# Designing a Minibinder for a LAGLIDADG Homing Endonuclease Domain

The surface covered by the binder combined a helical face, the edge of a strand and a neighboring loop. It belonged to a homing endonuclease LAGLIDADG domain-containing protein from Alphaproteobacteria.

Target sequence: MITDTSRYFGAVFSYIVDRWDGSVAIRKAYEDFAGFYLLNERLPIYIKYSSQRRGPWKFTFHKEHQERQQFLAEVHKECIMIFVCGRDGIVALKHQDFRAVLDENFEAQESVTVRRRHNKMYQIKGRDGVLEKRISRNSLAEALHPMRSRIQVSP

Starting minibinder, 66 residues: QRELSDDDYVFVVITKGPAEPDPSANHTRQVAGYTLTIYPNPRSDSSSDSEETAEEIADMIAAANE

The two are predicted to dock like this:
Amino acid sequence: MITDTSRYFGAVFSYIVDRWDGSVAIRKAYEDFAGFYLLNERLPIYIKYSSQRRGPWKFTFHKEHQERQQFLAEVHKECIMIFVCGRDGIVALKHQDFRAVLDENFEAQESVTVRRRHNKMYQIKGRDGVLEKRISRNSLAEALHPMRSRIQVSP
Amino acid sequence: QRELSDDDYVFVVITKGPAEPDPSANHTRQVAGYTLTIYPNPRSDSSSDSEETAEEIADMIAAANE
């Protein structure tokens, strides 16, 4: 049976492969925790999705999942948070931006809320802060840029 | 801190469009214009672990593109 998870995670994988210069190796980072993958053995990602048609989209994190996310970020110096907001778009946050809205106190269940007004970029709010910058609809491609391309030199 | 327990590094390699044949691969799968190349796990006594992971990812990509 095809699940919502399969459709949303598959959309993320297709997005990544389409924008990668060359091939992408993908494996699960943890056997017993969904949503964690490692790209090319060096870039962890954590995918969460909401099937709501309209914003705001809320993403909830339990302590054990935050611990796993933090571990990957420490080991690999990054872990890209990926929020699939229904059919509206895909939001990606670098680890530093994620920690700006959710601190490292993992004793409580915490959430991140994503909102977008028509024709505007995404607003990101968490329990511990509001992200001052807006996140573009192209944020996943932007987050992957250092891993996938060389700087082109213009004459 | 300890690394993840699984020493498997490459279970599935995905490229858009066709891929070069690789005799070291277990097999390839074509889905939605992508080629998924599934490699054996060099540390496993069984090749099924890497194929299960690759089939999950392939099924997800197929589901997203139907």
């Amino acid at each position: 049976m095809i699940t919502d998870t399969s459709r949303y995670f598959g959309a993320v994988f297709s997005y990544i492969v389409d924008r990668w210069d060359g091939s992408v190796a993908i494996r699960k980072a943890y056997e017993d925790f969904a949503g964690f993958y490692l790209l090319n053995e060096r870039l962890p990602i954590y995918i969460k999705y909401s099937s709501q048609r309209r914003g705001p989209w809320k993403f909830t994190f339990h302590k054990e999942h935050q611990e796993r996310q933090q571990f990957l970020a420490e080991v690999h110096k990054e872990c890209i948070m990926i929020f699939v907001c229904g059919r509206d778009g895909i939001v990606a946050l670098k680890h530093q931006d994620f920690r700006a809205v959710l601190d490292e106190n993992f004793e409580a269940q915490e959430s991140v809320t994503v909102r977008r007004r028509h024709n505007k970029m995404y607003q990101i709010k968490g329990r511990d802060g509001v992200l001052e910058k807006r996140i573009s609809r192209n944020s996943l491609a932007e987050a992957l840029h250092p891993m996938r391309s060389r700087i082109q030199v213009s004459p | 801190q300890r690394e993840l327990s699984d020493d498997d590094y490459v279970f599935v390699v995905i490229t858009k469009g066709p891929a070069e044949p690789d005799p070291s691969a277990n097999h390839t799968r074509q889905v939605a214009g992508y080629t998924l190349t599934i490699y054996p796990n060099p540390r496993s006594d069984s090749s099924s672990d890497s194929e299960e992971t690759a089939e999950e990812i392939a099924d997800m990509i197929a589901a997203a593109n139907e």

All structures and binding outcomes here were computed, not measured in a laboratory.

The binder's first strand paired with target Val24 and Ile26 through backbone hydrogen bonds. Its helix lay across target Phe9 and Phe13, and its N-terminal loop reached target Ala29 and Tyr30. Each candidate carried one or two swaps in the binder and was compared with the parent sequence, the best design up to that point.

## The N-terminal loop and the helix

The first candidate combined Leu4 to Phe with Ala63 to Ser. Leu4 had rested on target Ala29 and Tyr30, and Ala63 on target Ile2 and Ser6. The pair left predicted affinity about as it was, and neither swap was kept. Phe4 found no stable partner, while Ser63 retained only target Ser6, so the model tolerated some loss of contact at both places.

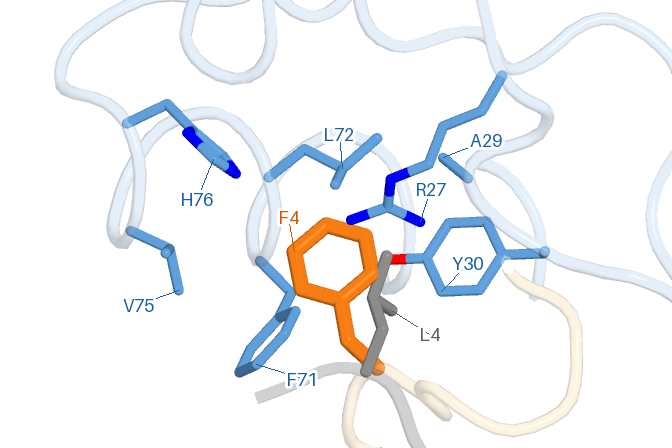
Leu4 to Phe near target Ala29, Tyr30, Leu72 and His76, with the old side chain gray, the new one orange and target residues blue. Dashes in these pictures mark polar contacts in a single prediction; the description keeps to bonds found in a majority of the models.

Next came Lys16 to Leu and Met60 to Gln. Lys16 had formed a salt bridge with target Asp18, and Met60 had packed against target Ser6 and Phe9. The parent sequence was predicted to be by far the better binder, and it was retained. The candidate could not be placed reliably on the target. Losing a charge pair or bringing a polar amide against an aromatic ring could each have been responsible.

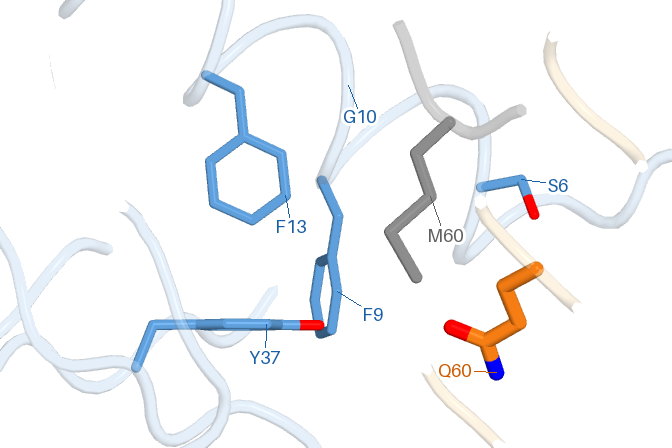
Met60 to Gln near target Ser6, Phe9 and Phe13, with the candidate overlaid on the parent's pose.

The third candidate paired Phe11 to Trp with Ile57 to Lys. Phe11 had lain against target Arg27, and Ile57 against target Phe13 and Ile26. The prediction was sharply reduced binding, and both swaps were dropped. Again no dependable arrangement emerged. Burying lysine's charge among hydrophobic groups would be costly, although the bulkier tryptophan may also have contributed.

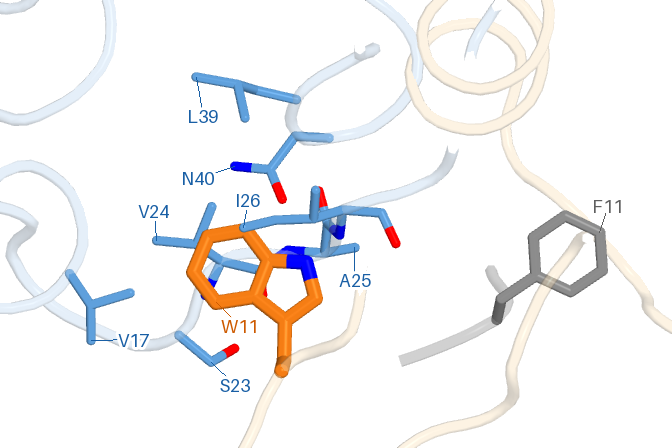
Phe11 to Trp near target Ser23, Ala25 and Ile26, with the candidate overlaid on the parent's pose.

Asn65 to His altered the end of the helix, where the asparagine had hydrogen-bonded to target Ser14. Predicted binding improved, and this candidate became the parent sequence. Yet His65 only grazed target Ser14, and binder Ala64 lost its contact with target Arg7. The contacts did not explain the gain.

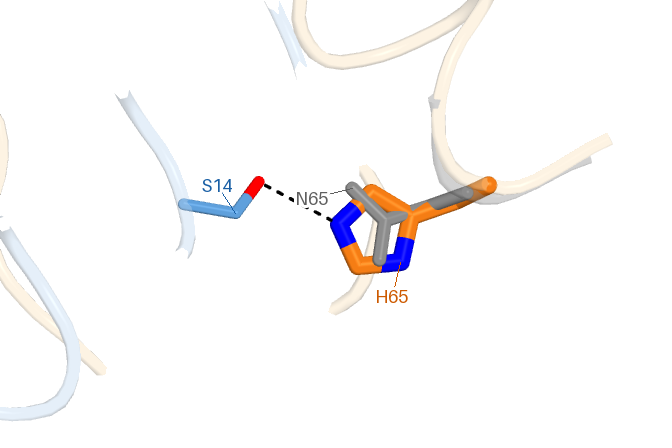
Asn65 to His beside target Ser14.

Ile14 to Leu and Met60 to Leu followed. Ile14 had packed on target Val17 and shared a backbone hydrogen bond with target Val24; Met60 had touched target Ser6 and Phe9. In the prediction, this candidate fell far below the parent sequence and was discarded.

Both leucines kept the old contacts, with Leu14 adding target Ile26 and Leu60 adding target Phe13. Elsewhere, binder Glu3, Val12 and Thr53 lost contacts. Leucine branches differently from isoleucine and is less flexible than methionine, so a poorer fit was plausible, but the contacts alone did not account for so large a drop.

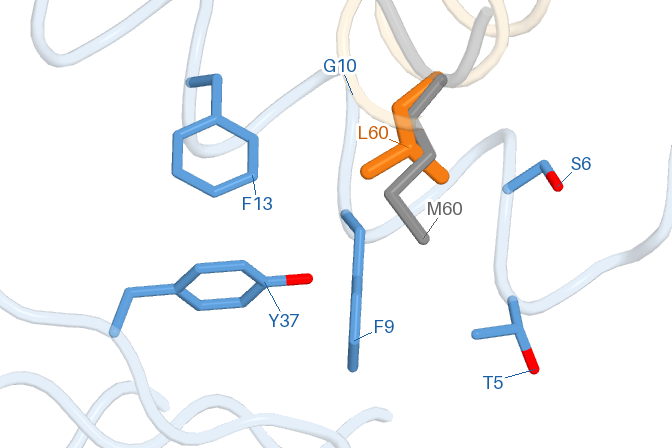
Met60 to Leu near target Ser6, Phe9 and Phe13.

## The loop and the binder's strands

Gln1 to Glu placed a negative charge on a residue with no persistent target contact. The model suggested essentially no effect on recognition, and the parent sequence stayed. Glu1 likewise had no partner. Binder Glu3 lost its hydrogen bond to target His76, and Thr53 its packing on target Lys28, suggesting that neither contact was essential.

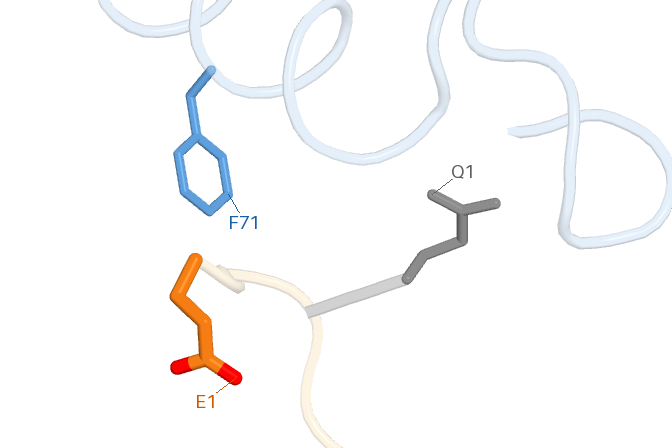
Gln1 to Glu with target Phe71 drawn and the parent overlaid on the new pose.

Asp8 to Glu lengthened an acidic side chain that had brushed target Arg27. It left predicted affinity much the same and was not adopted. Glu8 made no lasting contact, so its extra reach produced no stable salt bridge. Binder Lys16 gained a hydrogen bond to the backbone of target Asp18, without evident benefit.

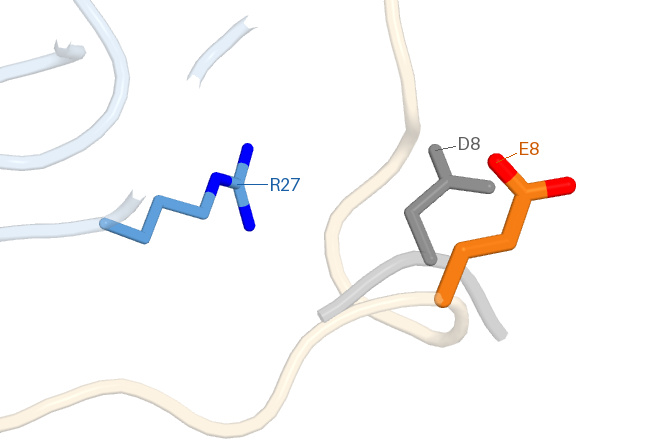
Asp8 to Glu near target Arg27.

Tyr34 to Phe removed a hydroxyl from the binder's third strand. The tyrosine had packed on target Ser14, Val17 and Asp18 and hydrogen-bonded to that aspartate. The parent sequence was expected to remain the better binder, so the tyrosine stayed. Phe34 preserved the packing but could not form the hydrogen bond. Since only the hydroxyl differed, its bond to the target's carboxylate was the likely source of tyrosine's advantage.

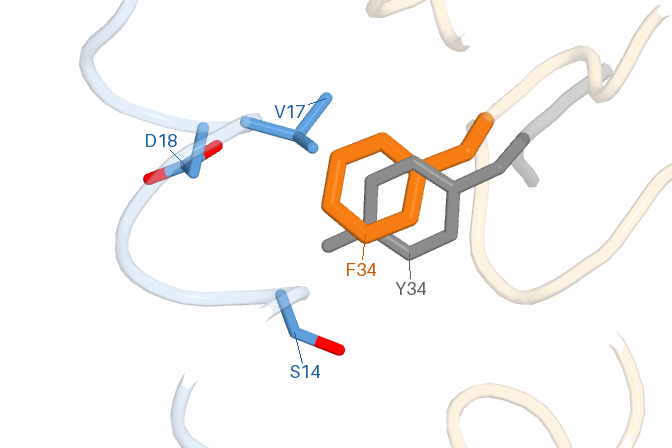
Tyr34 to Phe beside target Ser14, Val17 and Asp18.

Val12 to Thr and Lys16 to Glu both changed the first strand. Val12 had met target Ile26 through packing and a backbone hydrogen bond, while Lys16 had rested against target Asp18. The prediction was reduced binding, and the pair was set aside. Thr12 kept the backbone bond but lost the packing, and Glu16 brought a negative charge close to target Asp18. Repulsion was a reasonable explanation, though the more polar threonine could have shared the cost.

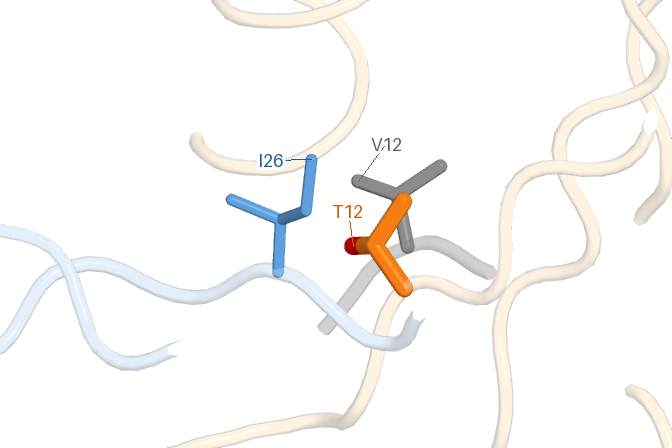
Val12 to Thr beside target Ile26.

## Around target Arg27 and the adjoining loop

Leu4 to Phe returned, now with Phe11 to Thr. In this parent's model, Leu4 had only skimmed target Arg27, while Phe11 had packed on target Ala25 and Arg27. Predicted binding held roughly steady, and the parent sequence was unchanged. Phe4 reached target Ala29, Thr11 kept only target Ala25, and binder Val12 and Ile57 lost their packing on target Ile26. Either these changes mattered little or they offset one another.

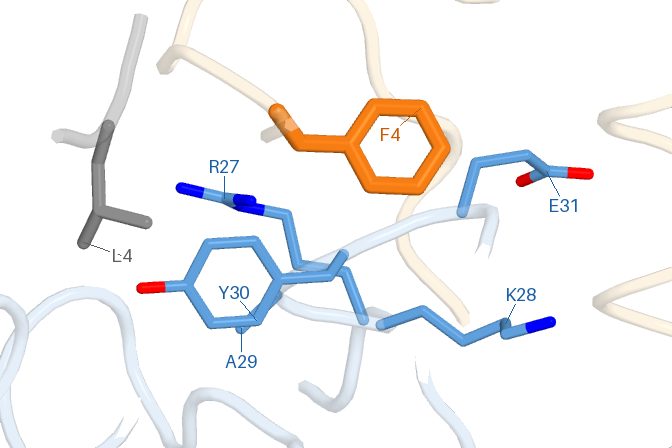
Leu4 to Phe near target Arg27, Ala29 and Tyr30, with the parent overlaid on the new pose.

Another candidate joined Gln1 to Glu with Glu3 to Asp. Gln1 had no regular partner, but Glu3 had touched target Phe71, Leu72 and His76 and hydrogen-bonded to the histidine. The candidate about matched the parent sequence in the prediction and was not taken forward. Glu1 remained free, and the shorter Asp3 made only glancing contact with target Phe71. The Glu3 contacts again appeared dispensable.

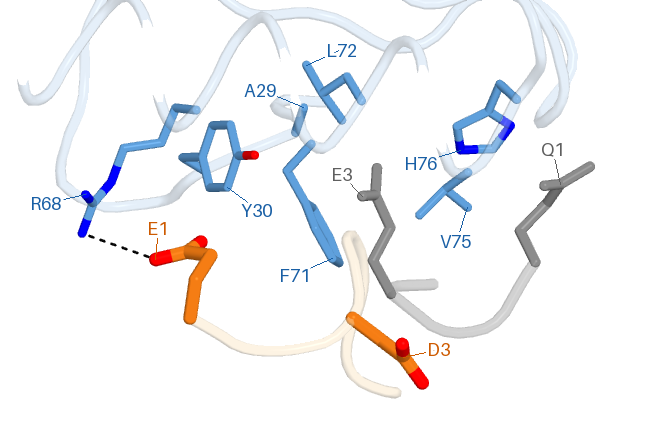
Glu3 to Asp and Gln1 to Glu near target Phe71, Leu72 and His76.

Thr53 to Phe enlarged a helix residue that had packed only on target Lys28. The model suggested enhanced recognition, and Phe53 entered the parent sequence alongside His65. The ring lay against target Ile26, Arg27, Lys28 and Tyr37, although binder Val12 and Ile57 no longer packed on target Ile26. Arginine and lysine have long hydrocarbon stems, so these residues together offered a broad nonpolar surface that phenylalanine probably covered better than threonine.

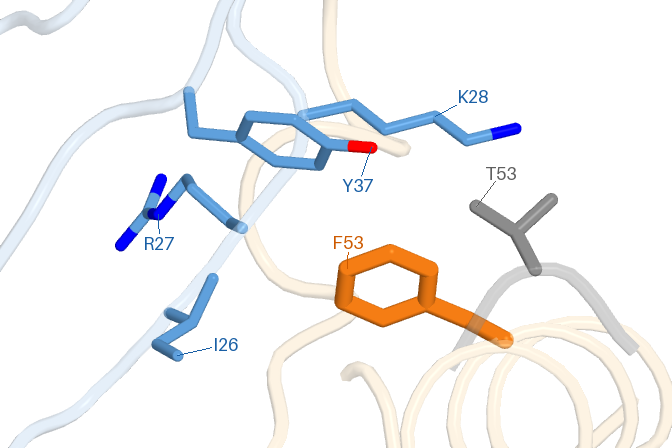
Thr53 to Phe among target Ile26, Arg27, Lys28 and Tyr37.

Phe11 to Val removed the ring that had leaned on target Arg27. Predicted affinity was essentially unaltered, and Phe11 stayed. Val11 touched both target Ala25 and Arg27, suggesting that a small hydrophobic side chain was sufficient there.

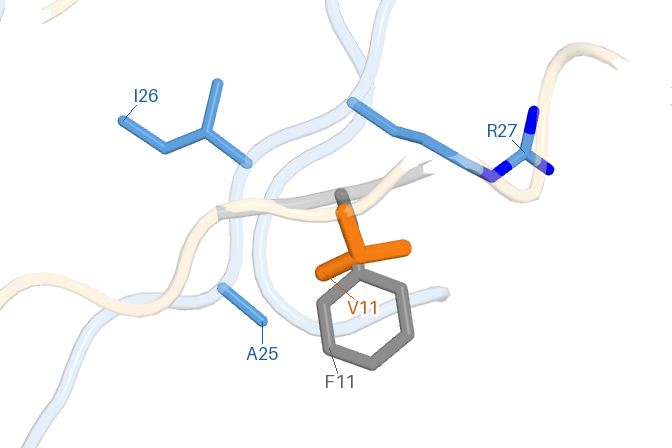
Phe11 to Val near target Ala25, Ile26 and Arg27.

## The binder's N-terminal loop and target Tyr30

Arg2 to Ile was combined with Leu4 to Phe. Arg2 had just reached target Tyr30. Leu4 now lay along target Lys28, Ala29, Tyr30 and Glu31, with a backbone hydrogen bond to Ala29. This candidate was predicted to outperform the parent sequence, and both swaps were carried forward.

Ile2 packed on target Tyr30, while Phe4 settled against target Ala29, Leu38, Leu72 and His76. Binder His65 lost a hydrogen bond to target Ser14 seen in the parent's model. Better hydrophobic coverage was the likely benefit. However, Phe4 had brought no gain in two earlier combinations and Ile2 was never tested alone, so neither could take sole credit.

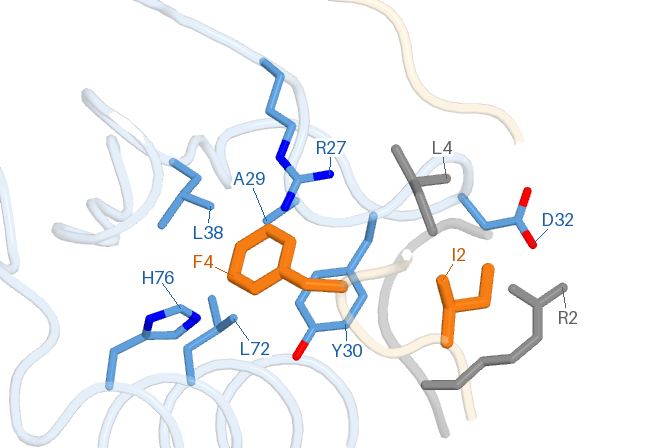
Leu4 to Phe and Arg2 to Ile near target Ala29, Tyr30, Leu38, Leu72 and His76, with the parent overlaid on the new pose.

Tyr9 to Glu and Val10 to Pro altered the approach to the first strand. Tyr9 had packed on target Arg27, and Val10 had lightly touched target Ile26 and Arg27. The prediction was little change in binding, and neither swap was kept. Glu9 lay against the similarly charged target Glu31, while Pro10 preserved the light contacts. Binder Asp6 gained a hydrogen bond to target Arg27 involving the backbone, which may have offset any repulsion.

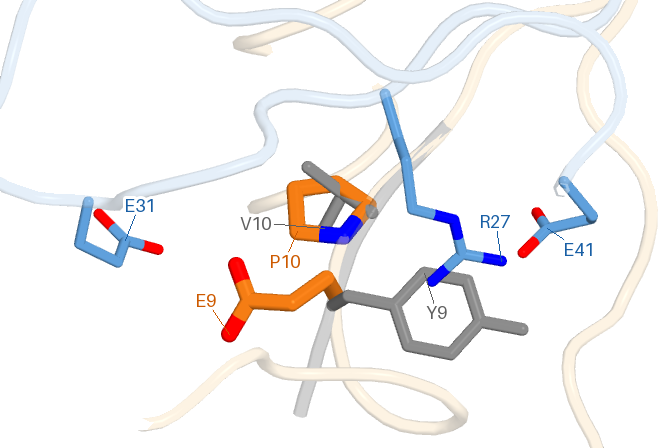
Tyr9 to Glu and Val10 to Pro near target Arg27, Glu31 and Glu41.

Ile2 to Leu was paired with Ile61 to His. Ile2 had packed on target Tyr30. Ile61 had only grazed target Gly10 and Ser14, though it had contacted target Phe13 in the starting design. Predicted binding deteriorated greatly, and the parent sequence was retained. The model found no trustworthy placement for this candidate. A polar ring may have fitted poorly between the helices, but the altered branching at position 2 could not be excluded.

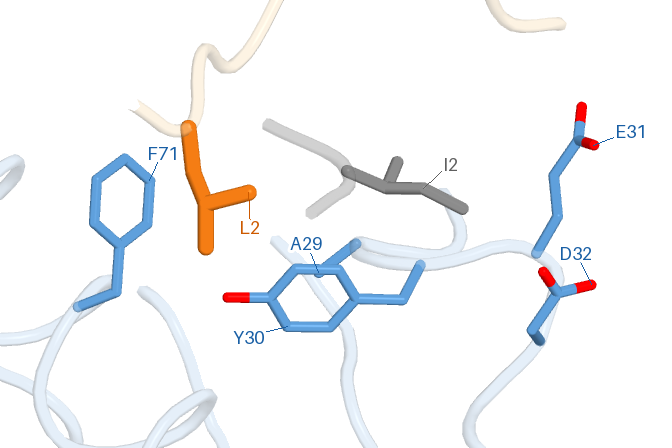
Ile2 to Leu near target Ala29, Tyr30 and Glu31, with the candidate overlaid on the parent's pose.

## The resulting interface

The best design carried Arg2 to Ile, Leu4 to Phe, Thr53 to Phe and Asn65 to His. It was predicted to bind far better than the starting design, with a confidently modelled interface.

Final sequence: QIEFSDDDYVFVVITKGPAEPDPSANHTRQVAGYTLTIYPNPRSDSSSDSEEFAEEIADMIAAAHE

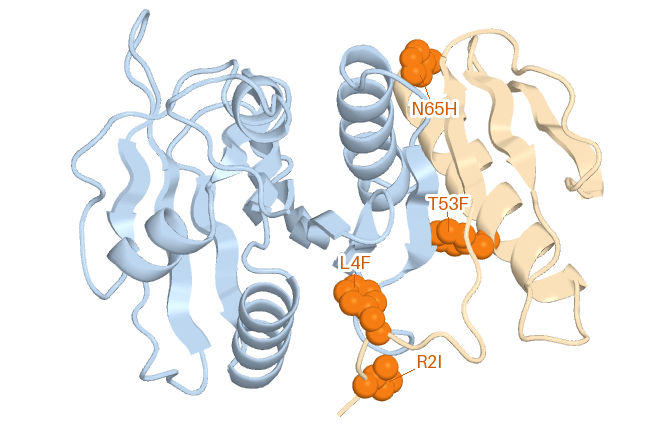
The final complex, with the target pale blue, the binder pale orange and side chains differing from the start shown as orange spheres.

The predictions favored hydrophobic packing around a paired strand. Binder Val12 and Ile14 supplied backbone bonds to target Ile26 and Val24, while Ile57 and Met60 covered the target's aromatic helical face. An aromatic ring at binder position 53 suited the patch around target Ile26 and Tyr37. Ile2 and Phe4 were favored as a pair, covering target Tyr30 and the surface around Leu38 and Leu72.

Target Asp18 was best served by a hydrogen-bond donor, binder Tyr34, and probably by the positive charge of Lys16. Histidine was preferred to asparagine at binder position 65 for unclear reasons, while positions 1, 3 and 8 to 11 tolerated several substitutions.

The predictions argued against removing the Tyr34 hydroxyl. With less certainty, because the swaps came in pairs, they also disfavored an acid facing target Asp18, polar or charged side chains at binder positions 57, 60 and 61, and leucines at 14 and 60 together.